# Reading a nanobody interface on an antitoxin, one substitution at a time

The most distinctive residue of this site is an arginine: a positive charge on a strand, in a neighborhood otherwise rich in acids. Around it lie short greasy patches and exposed loop backbone. A good binder therefore has to satisfy charge, bury hydrophobic surface and hydrogen-bond to a loop, all at once.

The target is the antidote component of a bacterial toxin-antitoxin system, a protein family whose members neutralize a partner toxin. The binder is a nanobody, a single antibody domain that makes contact mainly through three loops, CDR1, CDR2 and CDR3.

Target sequence: MNNLFSYPFKIRLLSKEEGGGYLISFPDFNECISDGETPEEAIKNGFDALQETIDALYNKGFSIPEPFSGSKSKNKIASEISEN

Starting nanobody: QVQLQESGGGLVQAGGSLRLSCAASGIIFGLILMAWYRQTPGKQRERIAIISDDGIVHYVDSVKGRFTISRDDAKNTMYLQMNSLIPEDTAVYYCNLINREGEDYNFFWGRGTQVTVSS

Folding the sequences together gives this model.
Amino acid sequence: MNNLFSYPFKIRLLSKEEGGGYLISFPDFNECISDGETPEEAIKNGFDALQETIDALYNKGFSIPEPFSGSKSKNKIASEISEN
Amino acid sequence: QVQLQESGGGLVQAGGSLRLSCAASGIIFGLILMAWYRQTPGKQRERIAIISDDGIVHYVDSVKGRFTISRDDAKNTMYLQMNSLIPEDTAVYYCNLINREGEDYNFFWGRGTQVTVSS
């Protein structure tokens, strides 16, 4: 069995303003997402991105998150936007 | 309001180079991912390059070795260096900035810039 299928993922619709289609994300990873025009395409693209993310982490010597670990890094980065 | 402005597109002969820039205004603190997409008429947008805040990059096979994505977070600007251009690279190129909020993601898209590669 491929280790990739041990990781949970989420799929949601992207609004027109978000570019349309479907978003797939992998909660155990801080920055592993992809998209597709259909849910099936998003899943395919998502698992390609997951494999590439794992390969990149491995090649850089970083630990690979375990399934269902829920990424903790950079928890608050995206929630703070400075006023102009 | 976050706004994105692409620049650097245009007409170039095959074998040539262009550098695309994407400047963000409205200051986006904590951007995680920056990406370039391209689209030809009648086809779905294709993500061709992406860079994380940790410096992890990925390219689709058709551009590997020819395109280089980079980011300058101090300037809220992303770049795409495109070398050895071929007519198949002709497309509208869109910048995409992504930040994470909780368990979801916010997306910001540019208007696009046309790149035309003549033979």

Every structure and outcome below was computed by a prediction model; none has been tested at the bench.

Residues are numbered sequentially along each chain, not by an antibody scheme. The arginine is the target's Arg12. In the starting model, the binder's CDR3 supplied Asp104 to pair with it, Glu103 to pair with the target's Lys10, and Tyr105 and Phe107 to cover the target's Leu23 and Ile33. CDR1 and CDR2 lay near the target's Glu31, Glu52 and Lys60. Each mutant was compared with the reference, meaning the best design up to that point, and replaced it only if it was predicted to be better.

## E103Y

Glu103 sits in the binder's CDR3, where it formed a salt bridge with the target's Lys10. This substitution exchanged its negative charge for a neutral aromatic ring.

The mutant underperformed the reference in silico by a wide margin, so the starting design remained the reference. The model gave no trustworthy placement for Tyr103. The likely reason is electrostatic: tyrosine has no charge with which to answer Lys10.

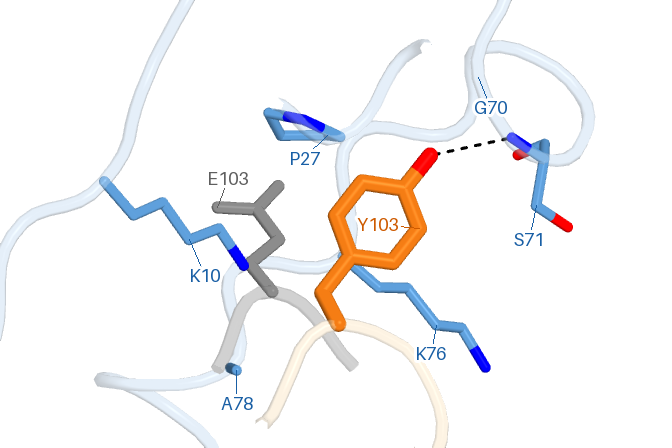
Close-up of E103Y with the target's Lys10 and Pro27 among the residues drawn; the old side chain is gray, the new one orange and the target blue. These views use one predicted model apiece and draw its polar contacts as dashes; some don't hold up in repeat predictions, and the text doesn't count them.

## G26W

Gly26, in the binder's CDR1, had no steady contact with the target. The substitution put the largest natural side chain where there had been none.

The result was a large predicted loss, and the reference did not change. No reliable position emerged for Trp26, so contacts cannot explain the drop. Possibly the added bulk disturbed the loop itself.

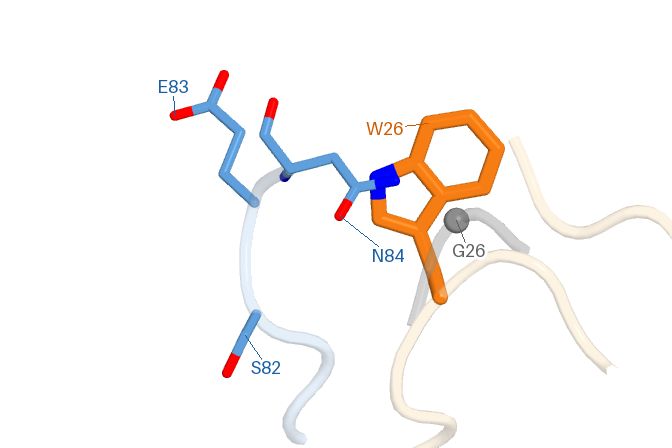
Close-up of G26W, with the mutant laid onto the earlier design's pose and the target's Ser82, Glu83 and Asn84 drawn.

## F107L

Phe107, in CDR3, packed against the target's Leu14, Leu23 and Ile33, a greasy surface. Leucine is also hydrophobic, but smaller and without a ring.

The predictions placed this mutant far below the reference, which stayed in place. The new side chain could not be positioned with confidence. The inference is that hydrophobicity alone was not enough here, and that the size or flatness of the aromatic ring mattered.

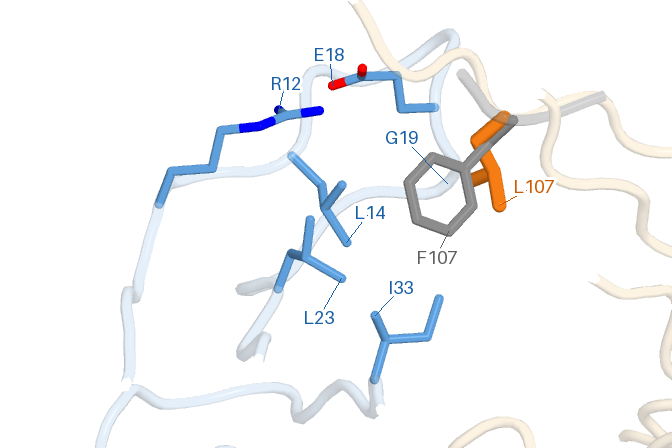
Close-up of F107L, with the mutant laid onto the earlier design's pose and the target's Leu14, Leu23 and Ile33 among the residues drawn.

## D104N

Asp104 is the CDR3 residue that met Arg12, both packing against it and forming a salt bridge. Asparagine is nearly the same size and still polar, but neutral, which makes this a fairly clean test of charge.

The mutant underperformed in silico, a plain loss rather than a large one, and the reference was kept. Asn104 had no dependable pose. Loss of the negative charge opposite Arg12 is the probable cause.

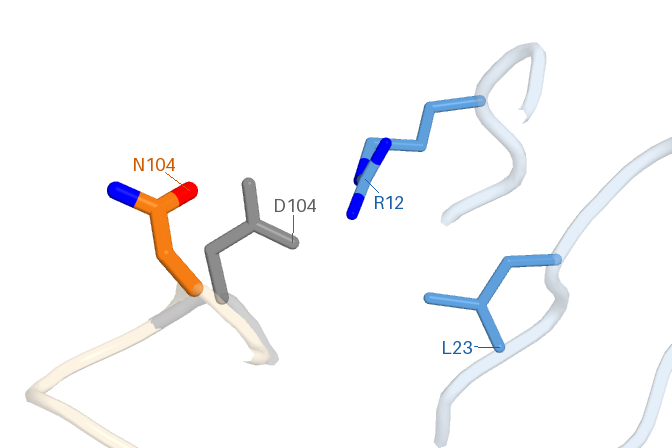
Close-up of D104N with the target's Arg12 and Leu23 drawn.

## D104Y

The same aspartate, with the same salt bridge to Arg12, was next replaced by tyrosine. This removed the charge and also added a large ring.

This time the predicted loss was large, and the reference again stood. Tyr104 was not placed convincingly either. Both neutral replacements fell short, which fits a need for negative charge; the bulk of tyrosine may have added to the damage.

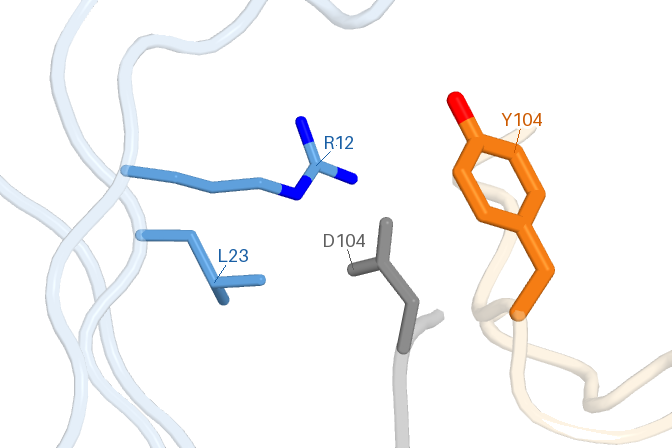
Close-up of D104Y, with the mutant laid onto the earlier design's pose and the target's Arg12 and Leu23 drawn.

## I56R

Ile56, in CDR2, packed on the target's Lys60, a helix residue. Hydrophobic side chains can rest against the carbon chain of a lysine without engaging its charge. Arginine brought a positive charge to this spot.

The mutant ranked below the reference, which was retained. The model did not commit to a location for Arg56. Repulsion between two positive charges, Arg56 and Lys60, is a reasonable inference.

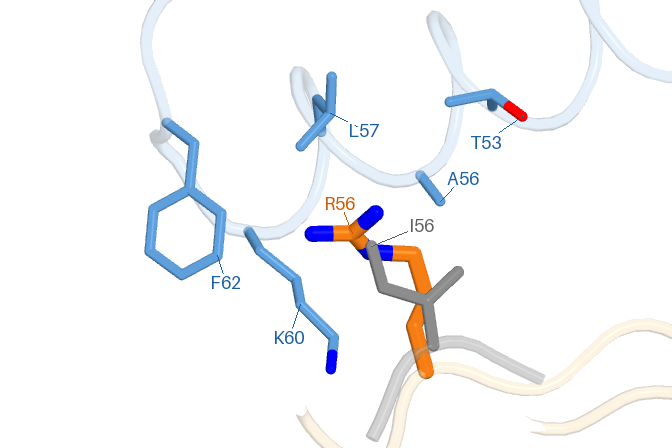
Close-up of I56R, with the mutant laid onto the earlier design's pose and the target's Ala56, Leu57 and Lys60 among the residues drawn.

## I98T

Ile98, in CDR3, packed on the target's Ile33. Threonine is smaller and more polar, though it keeps a methyl group that can touch a hydrophobic neighbor.

This mutant outperformed the reference in silico and became the new reference. Thr98 still packed on Ile33 while the whole pose shifted. Binder residues Tyr37 and Phe107 gained packing on the target's Asp35, and Gln44 on Glu41. In exchange, Leu33 lost its packing on Glu31, and Arg100 and Tyr105 lost hydrogen bonds to the backbone of Asn30. With contacts moving both ways, no single one explains the gain; the smaller side chain may simply have allowed the new fit.

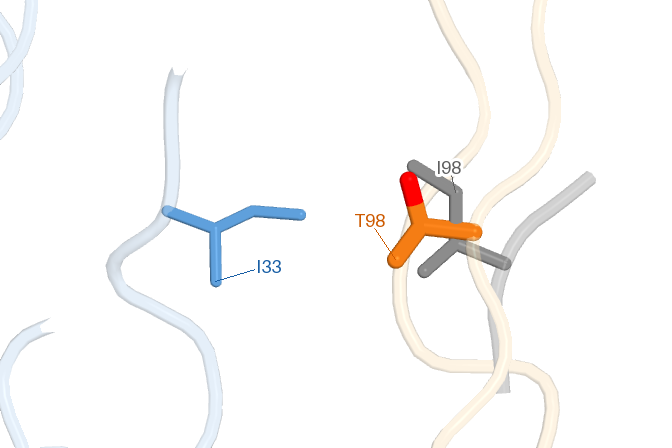
Close-up of I98T with the target's Ile33 drawn.

## D53S

Asp53, in CDR2, lay near the target's Glu31. It had been an acid close to an acid in the starting model, and in the current reference it made only marginal contact. Serine is small, polar and uncharged.

The substitution brought a predicted gain, and the mutant was carried forward as the reference. Ser53 hydrogen-bonded to Glu31 through both its backbone and its side chain. Nearby, the binder's Leu31 gained packing on Asn30 and Glu31, while Ile32 lost its contact with Glu31. Relief of like-charge repulsion is the likely reason.

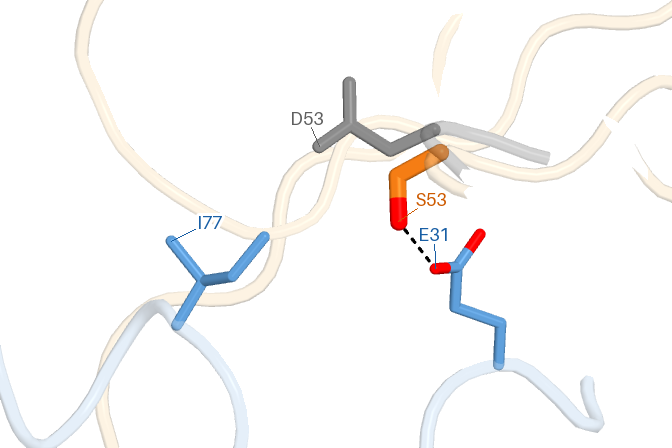
Close-up of D53S with the target's Glu31 and Ile77 drawn.

## L31V

Leu31, in CDR1, now packed on the target's Asn30 and Glu31. Valine is also hydrophobic but shorter.

The mutant fell below the reference, which was unchanged. Val31 made no steady contact with the target. Other binder residues picked up packing: Ile32 on Glu31, Ile56 on Ala56 and Trp109 on Gly19. These did not make up the difference in the prediction. The shorter side chain probably failed to reach the loop.

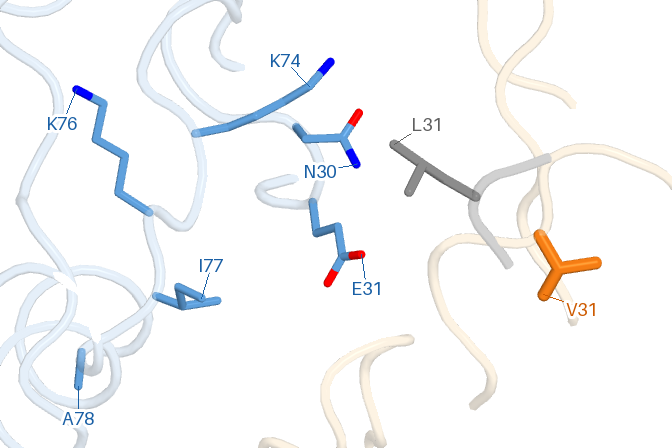
Close-up of L31V with the target's Asn30 and Glu31 among the residues drawn.

## F107D

In the current reference, Phe107 packed on the target's Leu14, Glu18, Leu23 and Asp35. Aspartate replaced that ring with a small, negatively charged group.

The outcome was a large predicted loss, leaving the reference as it was. No credible pose was found for Asp107. As with leucine at this position, the aromatic ring was gone; here a negative charge also arrived near Glu18 and Asp35, which would be expected to make matters worse.

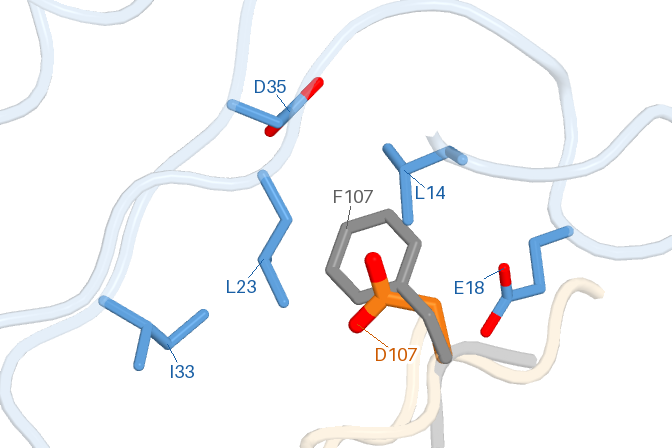
Close-up of F107D, with the mutant laid onto the earlier design's pose and the target's Leu14, Glu18, Leu23 and Asp35 among the residues drawn.

## Y105R

Tyr105, in CDR3, hydrogen-bonded to Arg12 through its backbone while packing on the target's Leu23, Ser25 and Ile33. Arginine is long and flexible, and carries a positive charge.

In silico the mutant underperformed, and the reference held. Arg105 kept the backbone hydrogen bond and the packing on Leu23 and Ile33, but lost Ser25. The pose shifted: Leu31 let go of Asn30 and Glu31, while Ile32 and Leu33 gained packing on Glu31, and Phe107 gained a backbone hydrogen bond to Glu18. The neighboring Asp104 also lost its salt bridge with Arg12, which may account for much of the loss.

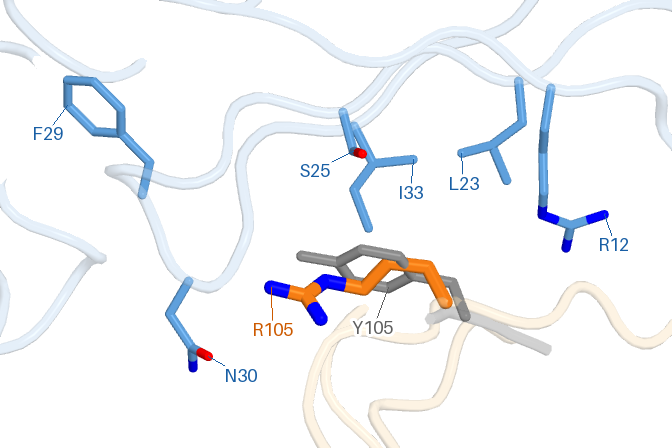
Close-up of Y105R with the target's Arg12, Leu23, Ser25 and Ile33 among the residues drawn.

## Y105I + N106L

Two neighboring CDR3 residues changed together. Tyr105 had the contacts just described, and Asn106 only grazed the target's Glu18. Both replacements were aliphatic and hydrophobic.

The double mutant was predicted to be worse than the reference, which was kept. Ile105 retained the backbone hydrogen bond to Arg12 and the packing on Leu23 and Ile33, but not on Ser25. Leu106 made only slight contact, now with Arg12. Leu33 lost its packing on Ile33, and Asp104 again lost its salt bridge with Arg12. That broken charge pair is a plausible cause, but the two substitutions cannot be separated.

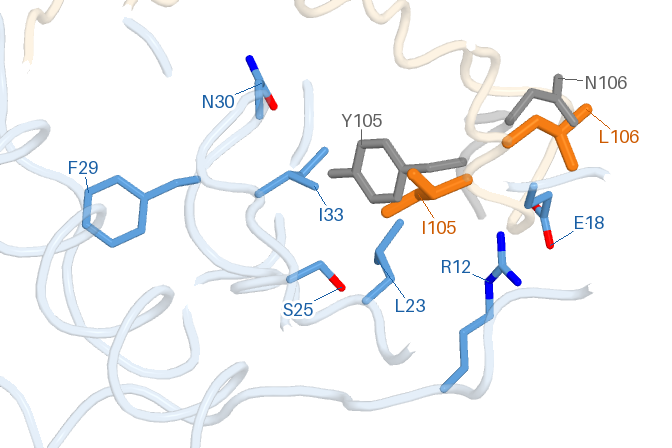
Close-up of Y105I + N106L with the target's Arg12, Glu18, Leu23 and Ile33 among the residues drawn.

## G30R + S53G

Gly30, in CDR1, had no steady contact with the target, while Ser53 held its two kinds of hydrogen bond to Glu31. The pair of substitutions added a long, charged side chain at one site and removed a side chain at the other.

A large predicted loss followed, and the reference survived. Arg30 found no steady partner, and Gly53 barely met Glu31. Leu31 lost its packing on Asn30 and Glu31, and Arg47 lost its packing on Ser34. Glycine has no side chain to replace serine's hydrogen bond, which likely contributed, but the share due to Arg30 is unknown.

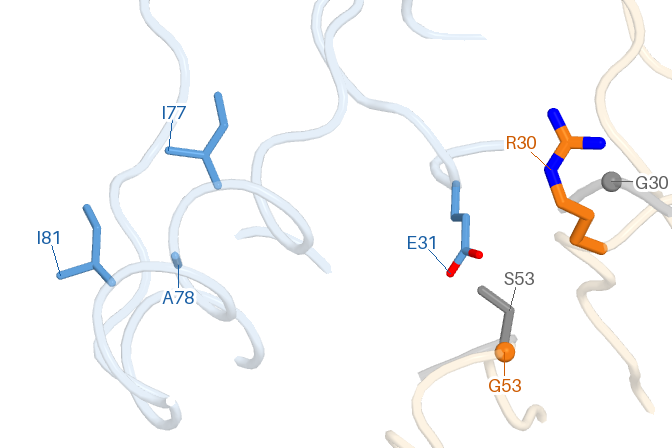
Close-up of G30R + S53G with the target's Glu31 and Ile77 among the residues drawn.

## L33K

Leu33, in CDR1, packed on the target's Ile33, one hydrophobic residue against another. Lysine is long enough to reach but ends in a positive charge.

The mutant trailed the reference by a wide margin in the predictions, so nothing was carried forward. Lys33 lacked a confident placement. A charged side chain is probably a poor match for the greasy surface of Ile33, even with the acidic Glu31 nearby.

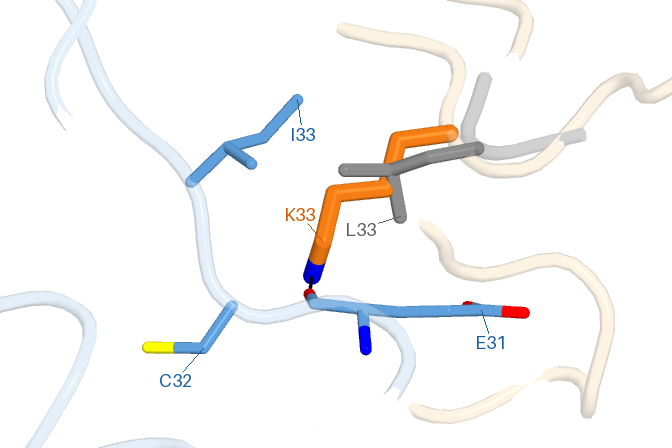
Close-up of L33K with the target's Glu31, Cys32 and Ile33 drawn.

## F29I

Phe29, in CDR1, made no steady contact with the target. Isoleucine kept the position hydrophobic but removed the ring.

The prediction was a loss, and the reference stayed. Ile29 did not touch the target either. The differences appeared nearby: Leu31 lost its packing on Asn30 and Glu31, while Leu33 gained packing on Glu31. Phe29 may help to support the CDR1 loop from within the binder, though the contacts do not prove it.

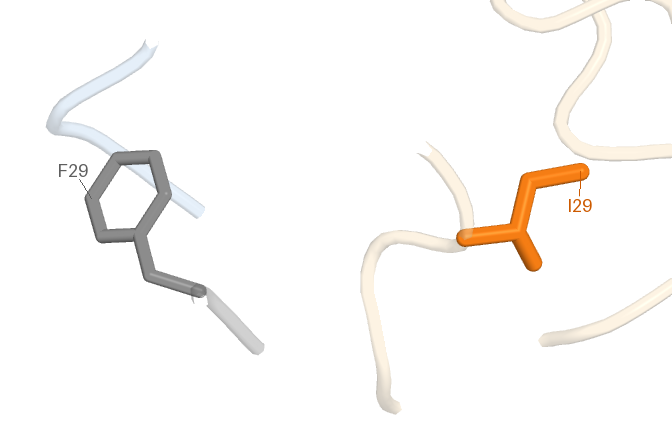
Close-up of F29I, with the old binder laid onto the new pose and no target residue close enough to be drawn.

## F29G + Y105H

This mutant combined a CDR1 change at the non-contacting Phe29 with a CDR3 change at Tyr105, which still packed on Leu23, Ser25 and Ile33. Glycine removed a side chain entirely; histidine kept an aromatic ring, but a smaller and more polar one.

Together they underperformed the reference, which was not replaced. Gly29 had no steady contact. His105 kept the backbone hydrogen bond to Arg12 and the packing on Leu23 and Ile33, but not on Ser25. The pose shifted, and Asp104 lost its salt bridge with Arg12, as in the other Tyr105 mutants. That loss may again be the reason, although either substitution could have caused it.

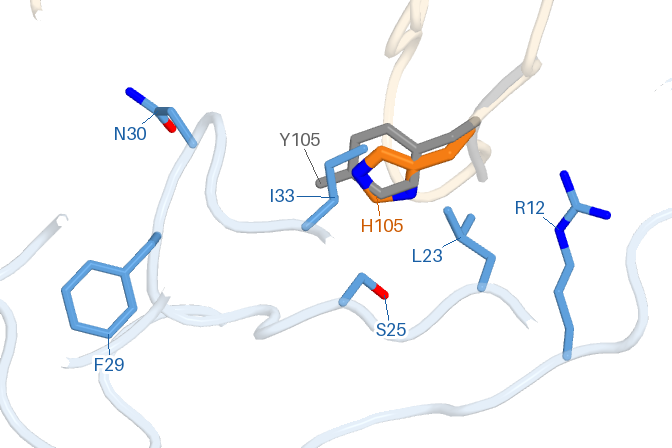
Close-up of the Y105H part of the double mutant with the target's Arg12, Leu23, Ser25 and Ile33 among the residues drawn.

## S52H + H58I

Both changes fell in CDR2. In the reference, Ser52 only brushed the target's Glu31, and His58 packed on the helix residue Glu52. Histidine brought a larger, polar ring to position 52; isoleucine brought a purely hydrophobic side chain to position 58.

The double mutant outperformed the reference in silico and took its place. The side chain of His52 hydrogen-bonded to the backbone of Glu31 and packed on that residue. Ile58 still packed on Glu52, and Leu33 gained packing on Glu31. The new contacts of His52 are a likely source of the gain, but the pair was never split, so the credit remains shared.

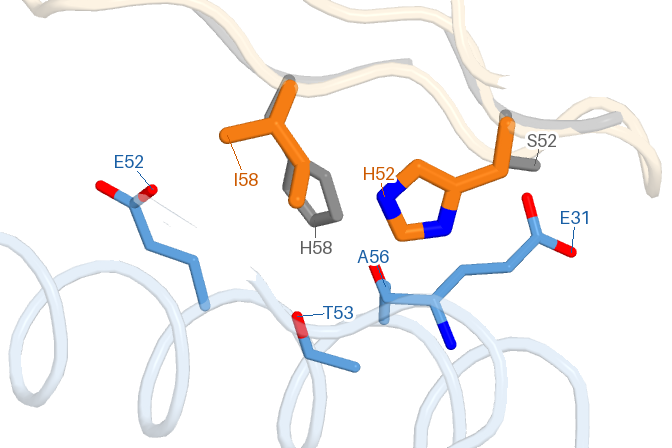
Close-up of S52H + H58I with the target's Glu31, Glu52, Thr53 and Ala56 drawn.

## I58Y + E103Y

Ile58 packed on Glu52, and Glu103, in the current reference, made only faint contact with Lys10. Both became tyrosine.

This mutant was predicted to be worse, and the reference remained. Tyr58 actually touched more of the target's helix, packing on Glu52, Thr53 and Ala56, while Tyr103 stayed only marginally in contact with Lys10. The added packing makes the loss hard to explain from contacts alone. Removing the negative charge near Lys10 is one possible cause, but the pair does not isolate it.

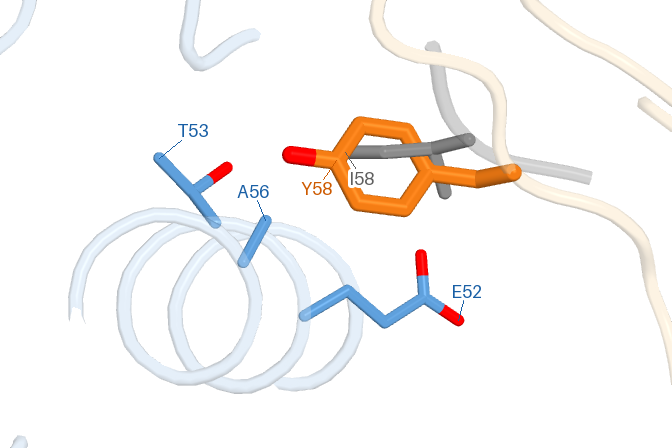
Close-up of the I58Y part of the double mutant with the target's Glu52, Thr53 and Ala56 drawn.

## L33V

Leu33 now packed on both Glu31 and Ile33 of the target. Valine kept the hydrophobic character but shortened the side chain.

The mutant ranked below the reference, which was retained. Val33 held on to Glu31 but lost Ile33, although the binder's Arg47 gained packing there. The shorter side chain probably could not cover both residues.

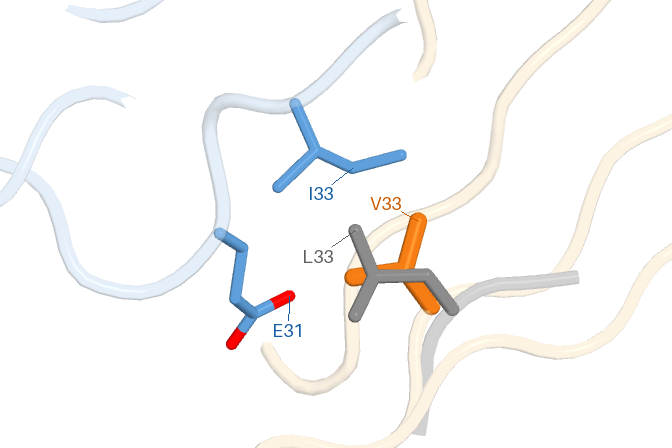
Close-up of L33V with the target's Glu31 and Ile33 drawn.

## The best design

The best design carried I98T, D53S, S52H and H58I. It was predicted to be far better than the starting nanobody, with moderate confidence in its modelled interface.

Final nanobody: QVQLQESGGGLVQAGGSLRLSCAASGIIFGLILMAWYRQTPGKQRERIAIIHSDGIVIYVDSVKGRFTISRDDAKNTMYLQMNSLIPEDTAVYYCNLTNREGEDYNFFWGRGTQVTVSS

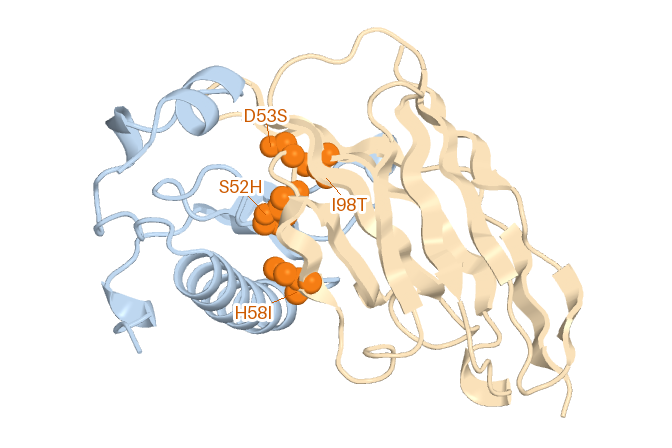
The whole final complex, with the target pale blue, the binder pale orange and the side chains that differ from the start shown as orange spheres.

## What this target wants from a binder

The predictions favor a large aromatic residue at binder position 107, against Leu14 and Leu23 of the target; leucine and aspartate both brought large losses. They also favor tyrosine at 105, where arginine fell short alone, and isoleucine and histidine fell short in combinations.

Near Arg12, they favor a negative charge at position 104, since asparagine and tyrosine both did worse. That salt bridge is not among the steady contacts of the final model, however, so its role there is less certain. Glutamate at 103, near Lys10, was also preferred to tyrosine, clearly in the starting design and less clearly later, when another change came with it.

Around Glu31, the predictions favor small or polar, uncharged groups that can hydrogen-bond. Serine at 53 improved on aspartate, and histidine at 52 was part of a favorable pair. CDR1 should offer leucine at 31 and 33: valine was too short at both, and lysine at 33 was much worse. At 98, threonine was preferred to isoleucine, so more greasy bulk is not always better.

What to avoid follows from the same pattern: acids crowding Glu31, a positive charge at 56 beside Lys60, and tryptophan at the non-contacting Gly26. Phe29 is best left alone too, as a residue can matter without touching the target. At position 58, isoleucine belonged to the favorable pair, but its own contribution remains unresolved.